User: The target is a bacterial phosphoglycolate phosphatase. The site of interest spans several helices and two loop stretches.

Target sequence: MNILNNKNYKAILWDNDGILVNTEQWYYKATLEAFASFSIKLSSDDFYTYFLEGSSGTSVYASLHGLSESNIASLKQKRNELYNEYLSKEDIVIEGVKETLEKLKSNYVMAIVTSSRKSHFETIHNRTGLLKYFNFVITREDYAFSKPSPEPYLTAANRSGFNIEECVAIEDSPRGLLAAKAASIDCIVIPNQLTKKADFNGATYKLENITDIPSVLLPNNE

Starting minibinder, 84 residues: MKRKKFKKLAERAYQQLLYEAQQFVSRGKSPKALAVLYKDFYNKMKEYGKEYGIPESEVEKVFEEMVKEVEKKLEEDKKKKKKR

Predicted complex (target, then binder):
């Protein structure tokens, strides 16, 4: 893997949610509670189907359960309020992240590629202490279309100053993997409890834990 | 310039809609769920059309062709599964 690997990566392009921070469990909880306030039970299978793999999940699921457009807007607002409340109170840094970033920081240009708007991203990270490890961040304002569009990763690769083949993405989700593949960027996937059922065909590596990344990327496994 | 930007955005929106529609179909979700997905995307396209100064009738025409292409791809997926 290390010395015999023909790939010589110079930049690591990190997904944020589900890789650096465990925000997805709080999004799930907030979504569940918002639907419950309208007497709608949201199963975990339906959350996976409608919300994790698409951008229209709340609208589709709420409409199928008979909610009006105004009630759907109210539901989205309540979900966002609950979600932001959870993010302000909880320790959201994923175990092993700081250790892994510390091991990699001297060898790579590192960036975060997030679907979040800049203000929300800053709210997430105001307590994490992680931003010092990264050279730049690509937020929602930097591109027109989210993953699985390749645009977020192409934007990050261009800003890194390295060729596409010198970049590697770190993802936890199928749509993130599809975005990296569409950009022709190698992708390491690390599934989590919400994405472990998904198909990750075409990943360059599939790892169980973020702490395994140095063993794949660093020479001599140092 | 604005029409060219809208066309590029529509092409990207098509790819996103197709992906989401394929996920619904592969998981056995009803035609009603798919119809609601199309309506949600049409509403998004109208907002972009207003931003770029595109007449709503033109946005509707672009979106109708987008849905036809999505439906064509979904039918092709079904035929591939039956051949296996």
């Amino acid at each position: 893997m290390n010395i015999l690997n023909n790939k010589n990566y110079k930049a690591i392009l990190w997904d944020n949610d589900g890789i650096l921070v465990n925000t997805e469990q709080w999004y799930y909880k907030a979504t569940l509670e918002a639907f419950a306030s309208f007497s709608i039970k949201l199963s975990s299978d339906d959350f996976y189907t409608y919300f994790l793999e698409g951008s229209s999940g709340t609208s589709v699921y709420a409409s199928l359960h008979g909610l009006s457009e105004s009630n759907i807007a109210s539901l989205k607002q309540k979900r966002n309020e609950l979600y932001n409340e959870y993010l302000s109170k909880e320790d959201i840094v994923i175990e092993g992240v700081k250790e892994t970033l510390e091991k990699l920081k001297s060898n790579y240009v590192m960036a975060i590629v997030t679907s979040s708007r800049k203000s929300h991203f800053e709210t997430i990270h105001n307590r994490t202490g992680l931003l010092k490890y990264f050279n730049f961040v690509i937020t929602r304002e930097d591109y027109a279309f989210s993953k699985p569009s390749p645009e977020p990763y192409l934007t990050a690769a261009n800003r890194s100053g390295f060729n596409i083949e010198e970049c590697v993405a770190i993802e936890d989700s199928p749509r993130g993997l599809l975005a990296a593949k569409a950009a022709s960027i190698d992708c390491i996937v690390i599934p989590n409890q919400l994405t472990k059922k998904a198909d990750f065909n075409g990943a360059t590596y599939k790892l169980e834990n973020i702490t395994d990344i140095p063993s794949v990327l660093l020479p001599n496994n140092e | 310039m604005k029409r060219k930007k809208f066309k590029k955005l529509a092409e990207r929106a098509y790819q996103q809609l197709l992906y989401e529609a394929q996920q619904f179909v592969s998981r056995g979700k009803s035609p009603k769920a798919l119809a609601v997905l199309y309506k949600d995307f049409y509403n998004k396209m109208k907002e972009y059309g207003k931003e770029y100064g595109i007449p709503e009738s033109e946005v509707e025409k672009v979106f109708e062709e987008m849905v036809k292409e999505v439906e064509k791809k979904l039918e092709e997926d079904k035929k591939k599964k039956k051949k296996r």

What does the site offer?

Model: The target presents acidic Asp45 and Asp46, hydrophobic Tyr50, Val60 and Leu64, a polar loop from Glu53 to Ser56, and another loop carrying Phe145 and Pro148. All structures and outcomes here are model predictions, so experiments might show something different. Each candidate is compared with the parent, the best design so far.

User: The starting binder has no reliable pose, so its contacts are unknown. Categorise Tyr19Arg/Phe41Tyr: affinity-enhancing, affinity-reducing or affinity-neutral.

Model: Affinity-reducing, by prediction. With these mutations, in helix 1 and helix 2 respectively, the binder still cannot be placed reliably, so no contacts explain the decline.

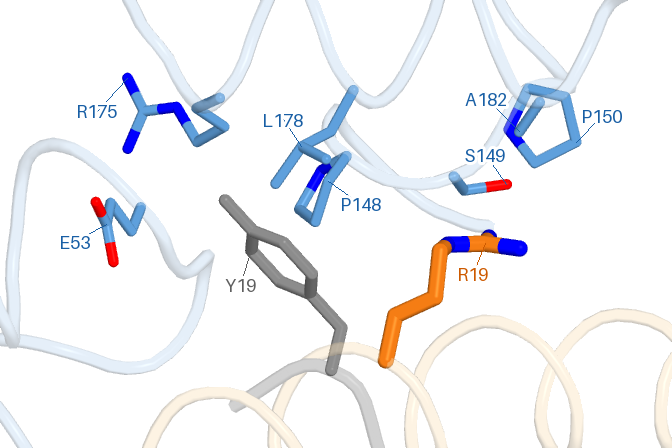
Tyr19Arg is shown with the old side chain gray, the new one orange, and target residues including Glu53, Pro148 and Arg175 blue. Throughout, dashed lines are the polar contacts of just the one model drawn; the text goes by what most predictions agree on, which may be fewer bonds.

User: Binder Val36, in helix 2, likewise has no assignable contacts. If Val36Leu were the only difference from the parent, would binding remain the same?

Model: No, it is predicted to increase greatly. A defined pose appears, with Leu36 against target Val60, Ser63 and Leu64. Leucine reaches further than valine and favors helices, and both properties may help seat it on this largely hydrophobic patch. This candidate becomes the parent.

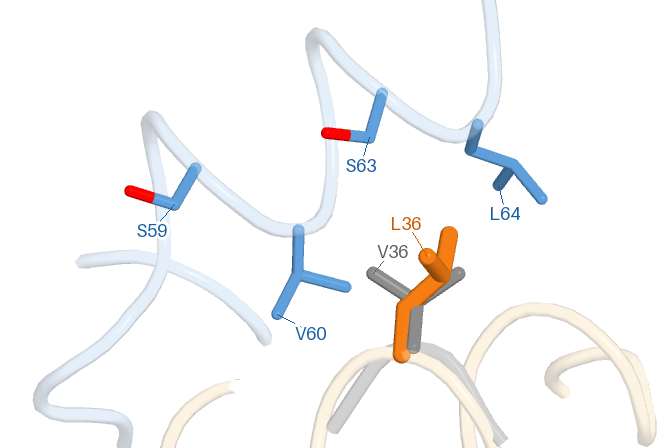
Val36Leu is shown with target Ser59, Val60, Ser63 and Leu64.

User: Binder Leu9, in helix 1, rests on target Phe145. Claim: Leu9Phe makes a better binder. Agree or disagree?

Model: Disagree; predicted binding is about equal. Phe9 touches target Ala144 as well as Phe145, but leucine apparently covers this surface well enough. Leu9 stays.

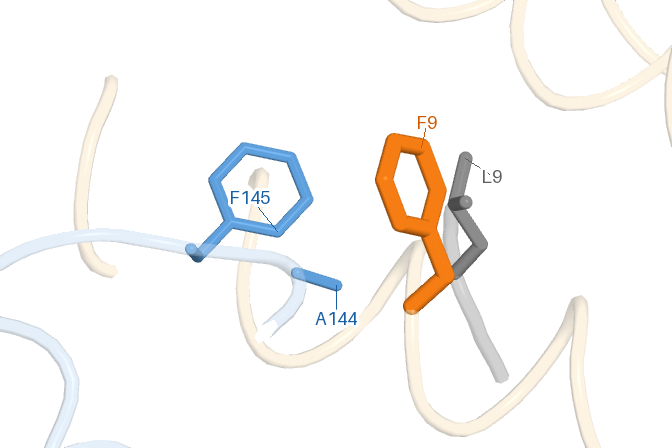
Leu9Phe is shown with target Ala144 and Phe145.

User: In helix 1, binder Tyr19 hydrogen-bonds to target Glu53 and lies against Pro148, Arg175 and Leu178. Binder Phe24 contacts target Thr49, Tyr50 and Val60. Is Tyr19Asn/Phe24Leu likely to make the binder stickier?

Model: No, it is predicted to be far less sticky, and the pose becomes uncertain. Removing both rings probably costs too much packing, though this pair cannot apportion the blame.

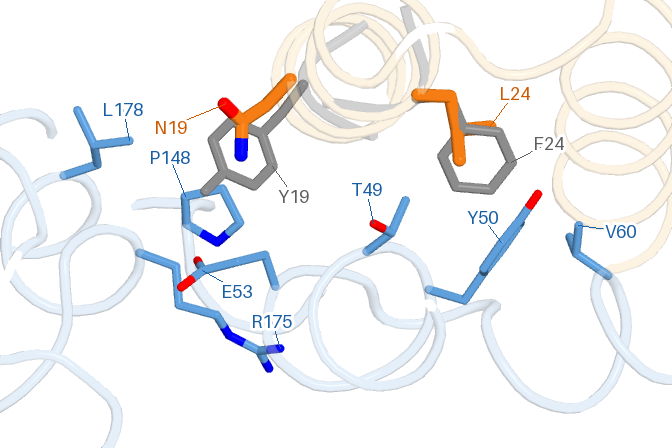
Tyr19Asn/Phe24Leu is shown with target residues including Tyr50, Glu53, Val60 and Pro148.

User: Binder Arg27, in helix 1, forms a salt bridge with target Asp45 and contacts target Tyr48 and Thr49. Binder Leu36 sits on its hydrophobic patch. True or false: Arg27Glu/Leu36Tyr would outperform the parent.

Model: False, it is expected to underperform. Tyr36 retains the patch, but Glu27 keeps only target Thr49, and binder Lys29 also loses its bridge to Asp45. An acid facing an acidic surface is a plausible cause. New polar contacts from binder Lys39 and Asp40 do not compensate.

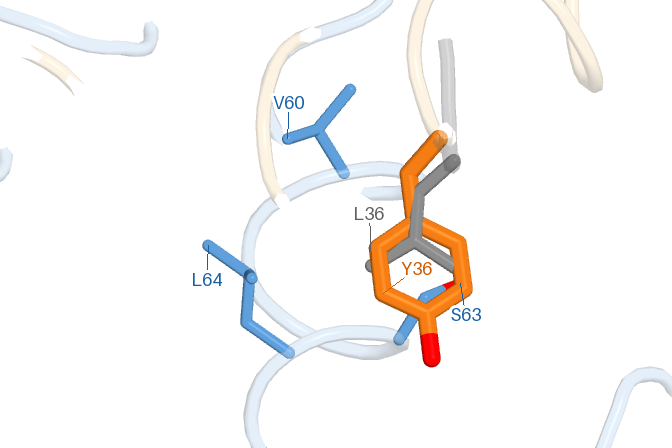
Leu36Tyr is shown with target Val60, Ser63 and Leu64.

User: Binder Ser30, in the loop, grazes target Leu64, part of the patch under binder Leu36. How would you categorise Ser30Gly/Leu36Lys?

Model: Strongly affinity-reducing in the predictions, with no dependable pose left. Lysine would bring a charge onto hydrophobic surface, and glycine may loosen the loop. Either could contribute.

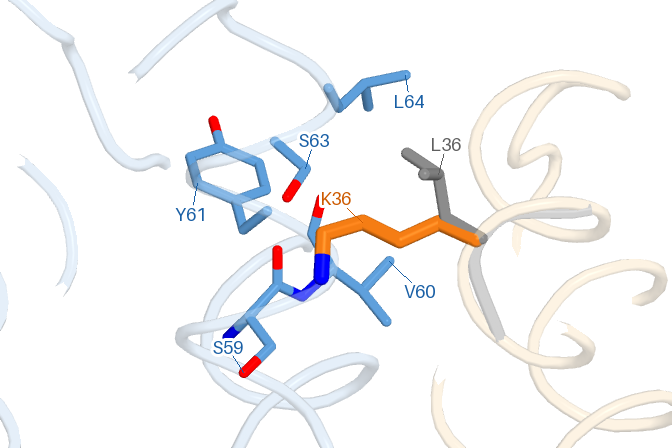
Leu36Lys is laid onto the parent's pose, near target residues including Val60, Ser63 and Leu64.

User: Binder Arg12, in helix 1, touches target Phe145 and Glu151 and hydrogen-bonds to Ser149. Binder Lys44, in helix 2, hydrogen-bonds to target Ser55 and Ser56. With only Arg12Asn/Lys44Arg changed, would binding remain the same?

Model: No, computed binding increases greatly. Asn12 keeps target Phe145 and Ser149. Arg44 keeps both serine bonds and adds packing against target Phe145, despite the like charge of target Arg140 nearby. Binder Gln23 also reaches target Glu53. Closer enclosure of Phe145 may explain the gain, but neither mutation can be credited alone. Both enter the parent.

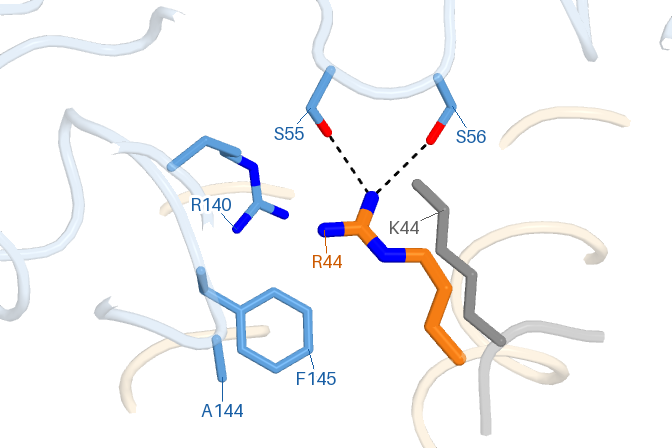
Lys44Arg is shown with target Ser55, Ser56, Arg140, Ala144 and Phe145.

User: The binder's own Tyr48, in helix 2, lies against target Ala144 and Phe145. Is Tyr48Gly likely to make it stickier?

Model: No, likely less sticky, according to the model. Gly48 makes no lasting contact, and binder Asn12 loses its bond to target Ser149, although binder Glu20 gains a salt bridge with target Arg175. Glycine probably leaves target Phe145 less covered and may weaken the helix.

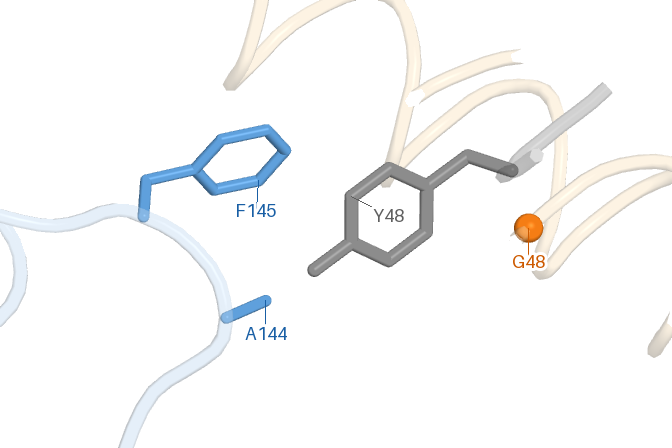
Tyr48Gly is shown with target Ala144 and Phe145.

User: Binder Ala13, in helix 1, touches target Phe145, as binder Tyr48 does. Claim: Ala13Met/Tyr48Phe binds better than the parent. Agree or disagree?

Model: Disagree; it is modelled as about equal. Neither new residue holds a steady contact, but binder Lys8 and Glu11 now meet target Phe145 while binder Leu9 leaves it. The interface seems to trade one arrangement for a comparable one. The parent stays.

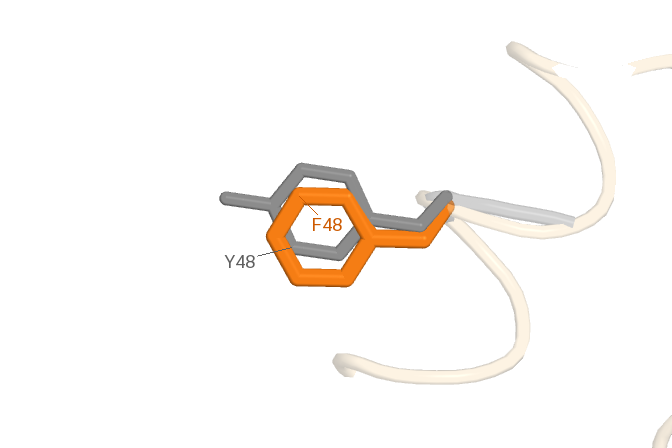
Tyr48Phe is shown with the parent laid onto the candidate's pose.

User: Binder Lys32, in helix 2, leans on target Leu64, and binder Tyr48 on target Ala144 and Phe145. True or false: Lys32Ala/Tyr48Trp would outperform the parent.

Model: False, it is predicted to underperform. Ala32 only brushes Leu64, and Trp48 finds no stable partner. The rearrangement around target Phe145 resembles that in the previous, neutral candidate, so lost packing at Leu64 may matter, though that effect is not isolated.

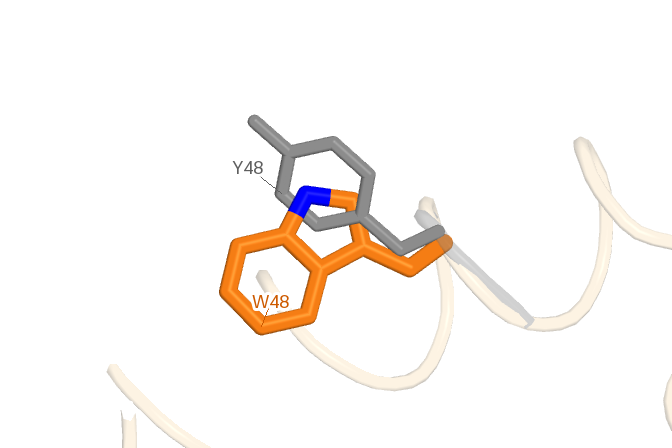
Tyr48Trp is shown with the parent superimposed on the candidate's pose.

User: Binder Arg27 pairs with target Asp45, and binder Phe41 contacts target Phe145. Which category fits Arg27Lys/Phe41Arg?

Model: Affinity-reducing, as computed. Lys27 still touches target Tyr48 and Thr49 but lacks the salt bridge, so positive charge alone seems insufficient. Arg41 merely grazes target Ser55, and binder Leu9 and Ala13 also come off target Phe145. Losses at either end of the site could be responsible.

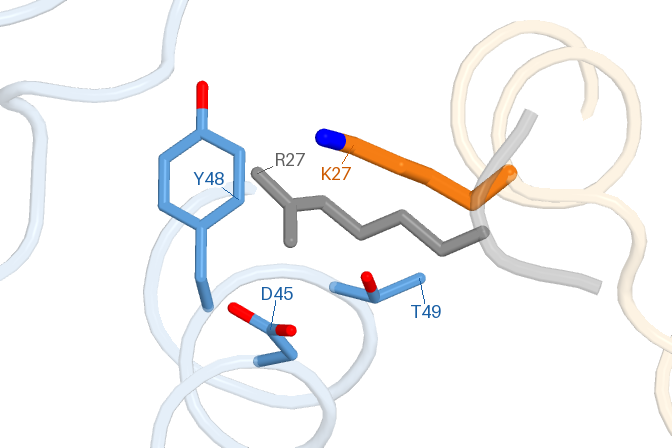
Arg27Lys is shown with target Asp45, Tyr48 and Thr49.

User: Binder Tyr19 spans target Glu53, Pro148, Arg175 and Leu178. Lys29, in the binder's loop, forms salt bridges with target Asp45 and Asp46 and touches Thr49 and Tyr50. Would Tyr19Ala/Lys29Ser leave binding the same?

Model: No, it is expected to decrease. Ala19 reaches only target Pro148, and Ser29 offers just a hydrogen bond to target Tyr50. The short side chains presumably cannot replace the ring's broad packing or lysine's charge pairing.

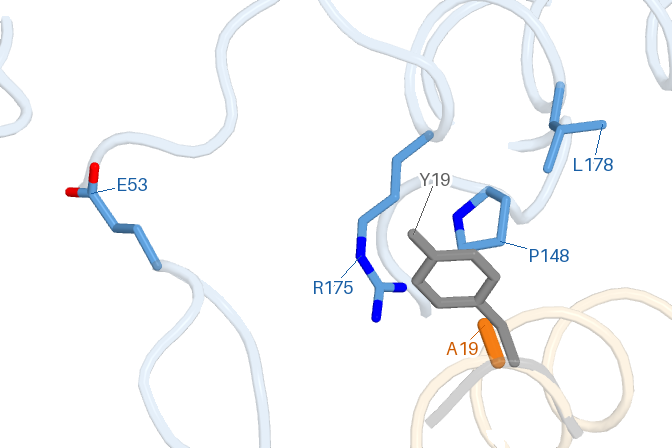
Tyr19Ala is shown with target Glu53, Pro148, Arg175 and Leu178.

User: Binder Ala13 rests on target Phe145, and binder Arg27 bridges to target Asp45. Claim: Ala13Gly/Arg27Ser is a better binder. Agree or disagree?

Model: Disagree; it is predicted to bind worse. Gly13 hardly meets Phe145, while Ser27 hydrogen-bonds to target Thr49 but misses target Asp45 and Tyr48. The lost salt bridge is again a suspect, alongside glycine's poor fit in a helix.

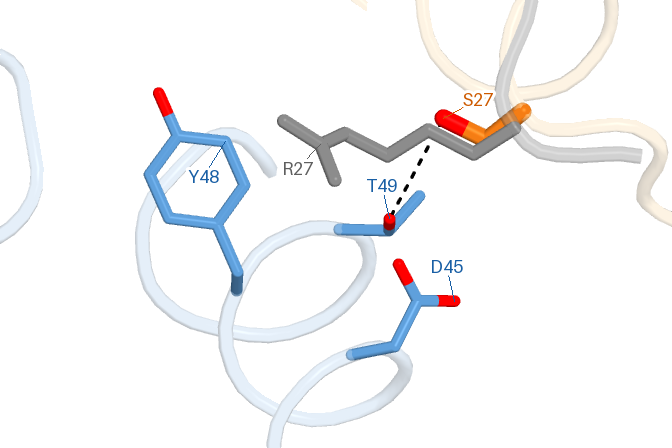
Arg27Ser is shown with target Asp45, Tyr48 and Thr49.

User: Binder Gln16, in helix 1, hydrogen-bonds to target Ser55 and the Ser146 backbone while touching Phe145. Is Gln16Asn likely to make the binder stickier?

Model: No, it is modelled as far less sticky. Asn16 bonds to the backbone of target Ser146 and Ser149 and touches Pro148, but gives up Ser55 and Phe145. Binder Asn12, Gln23 and Arg44 lose contacts too. Glutamine appears long enough to link both target loops, whereas the same amide on a chain one carbon shorter serves only one.

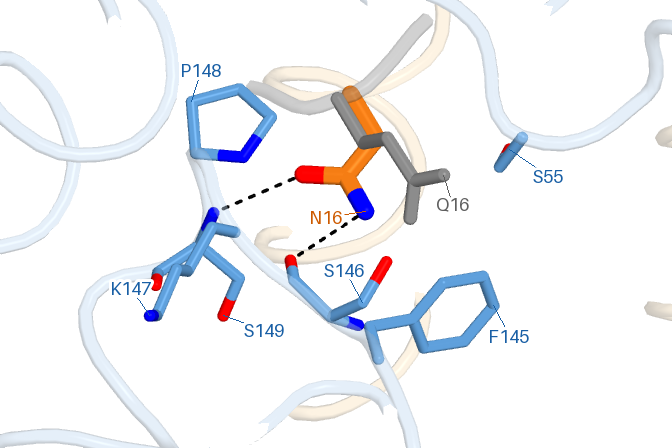
Gln16Asn is shown with target Ser55 and Phe145 through Ser149.

User: Binder Gln15, in helix 1, touches target Ser149 and Pro150. Binder Tyr19 bonds to target Glu53 and lies on Pro148, Arg175 and Leu178. True or false: Gln15Ala/Tyr19Trp would outperform the parent.

Model: True, it is predicted to outperform it. Trp19 keeps those partners and adds a hydrogen bond to the Glu53 backbone. Ala15 retains target Ser149, and binder Asn12 gains a bond to target Glu151. A broad ring with a hydrogen-bond donor plausibly suits this mixed surface, though Ala15 may share the credit. This candidate becomes the parent.

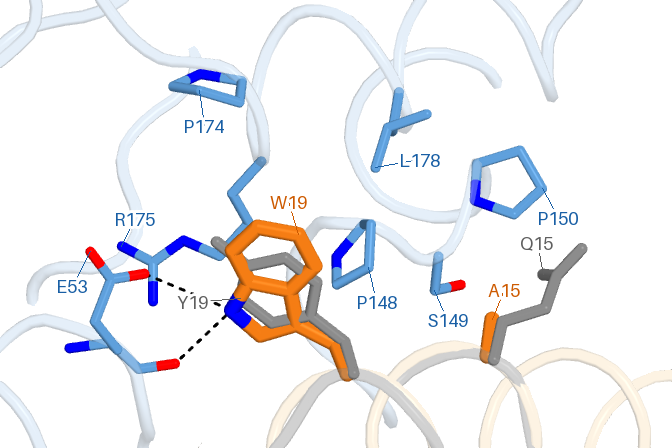
Gln15Ala/Tyr19Trp is shown with target residues including Glu53, Pro148, Ser149 and Arg175.

User: Binder Phe24 contacts target Thr49, Tyr50 and Val60. Categorise Phe24Leu on its own.

Model: Affinity-neutral, by prediction, so Phe24 stays. Leu24 keeps only Tyr50, and binder Trp19 loses its backbone bond, yet neither loss shows in the outcome. This suggests that Tyr19Asn drove the earlier decline of Tyr19Asn/Phe24Leu, although the parent differs.

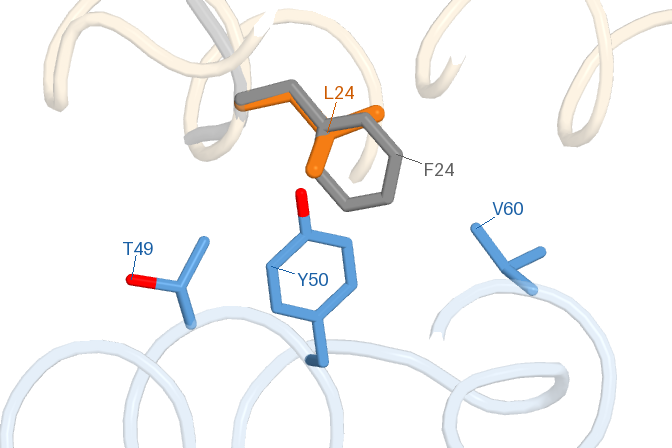
Phe24Leu is shown with target Thr49, Tyr50 and Val60.

User: Binder Leu9 touches target Phe145, and binder Arg27 engages target Asp45, Tyr48 and Thr49. If Leu9Asn/Arg27Tyr were the only difference, would binding remain the same?

Model: No, predicted binding decreases. Asn9 only skims target Ala144 and Phe145, and Tyr27 keeps just Thr49. Binder Lys29 also loses its bridge to Asp45. Weaker hydrophobic cover and lost charge pairing probably outweigh the hydrogen bonds gained elsewhere.

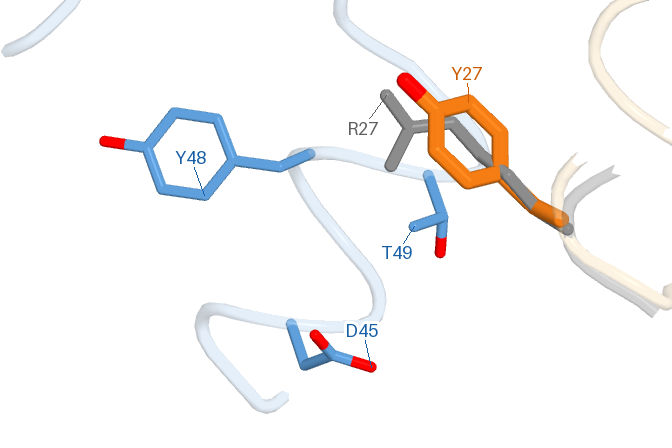
Arg27Tyr is shown with target Asp45, Tyr48 and Thr49.

User: Which design is best overall?

Model: The one carrying Arg12Asn/Gln15Ala/Tyr19Trp/Val36Leu/Lys44Arg. It has a confidently modelled interface and is predicted to bind far better than the start.

Final sequence: MKRKKFKKLAENAYAQLLWEAQQFVSRGKSPKALALLYKDFYNRMKEYGKEYGIPESEVEKVFEEMVKEVEKKLEEDKKKKKKR

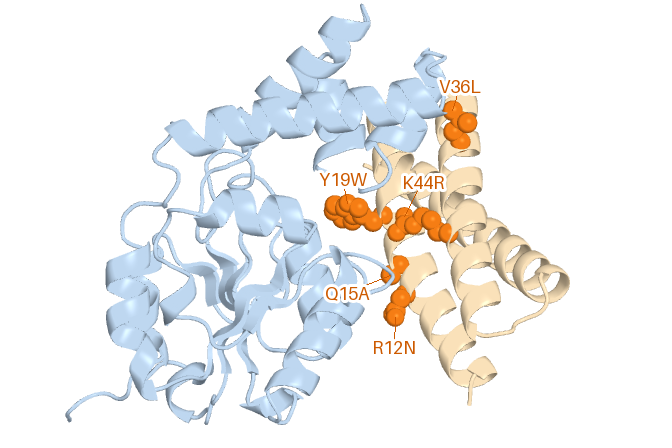
The final complex is shown with the target pale blue, the binder pale orange, and side chains that differ from the start as orange spheres.

User: What does this target want from a binder?

Model: The predictions favor leucine at binder position 36, against target Val60 and Leu64, and glutamine at 16, reaching both target loops. Single mutations support both choices.

They also favor surrounding target Phe145 with binder Leu9, Asn12, Ala13, Phe41, Arg44 and Tyr48. Paired mutations point to a large, hydrogen-bonding aromatic at binder position 19, between target Glu53 and Pro148, with alanine at 15, and to binder Arg27 and Lys29 facing target Asp45 and Asp46. Binder positions 9 and 24 accept either leucine or phenylalanine.

The predictions disfavor shortening binder Gln16 or putting glycine at 48. Less certainly, because other mutations accompany them, they disfavor charge at 36 or 41, small residues at 19, and replacing Arg27.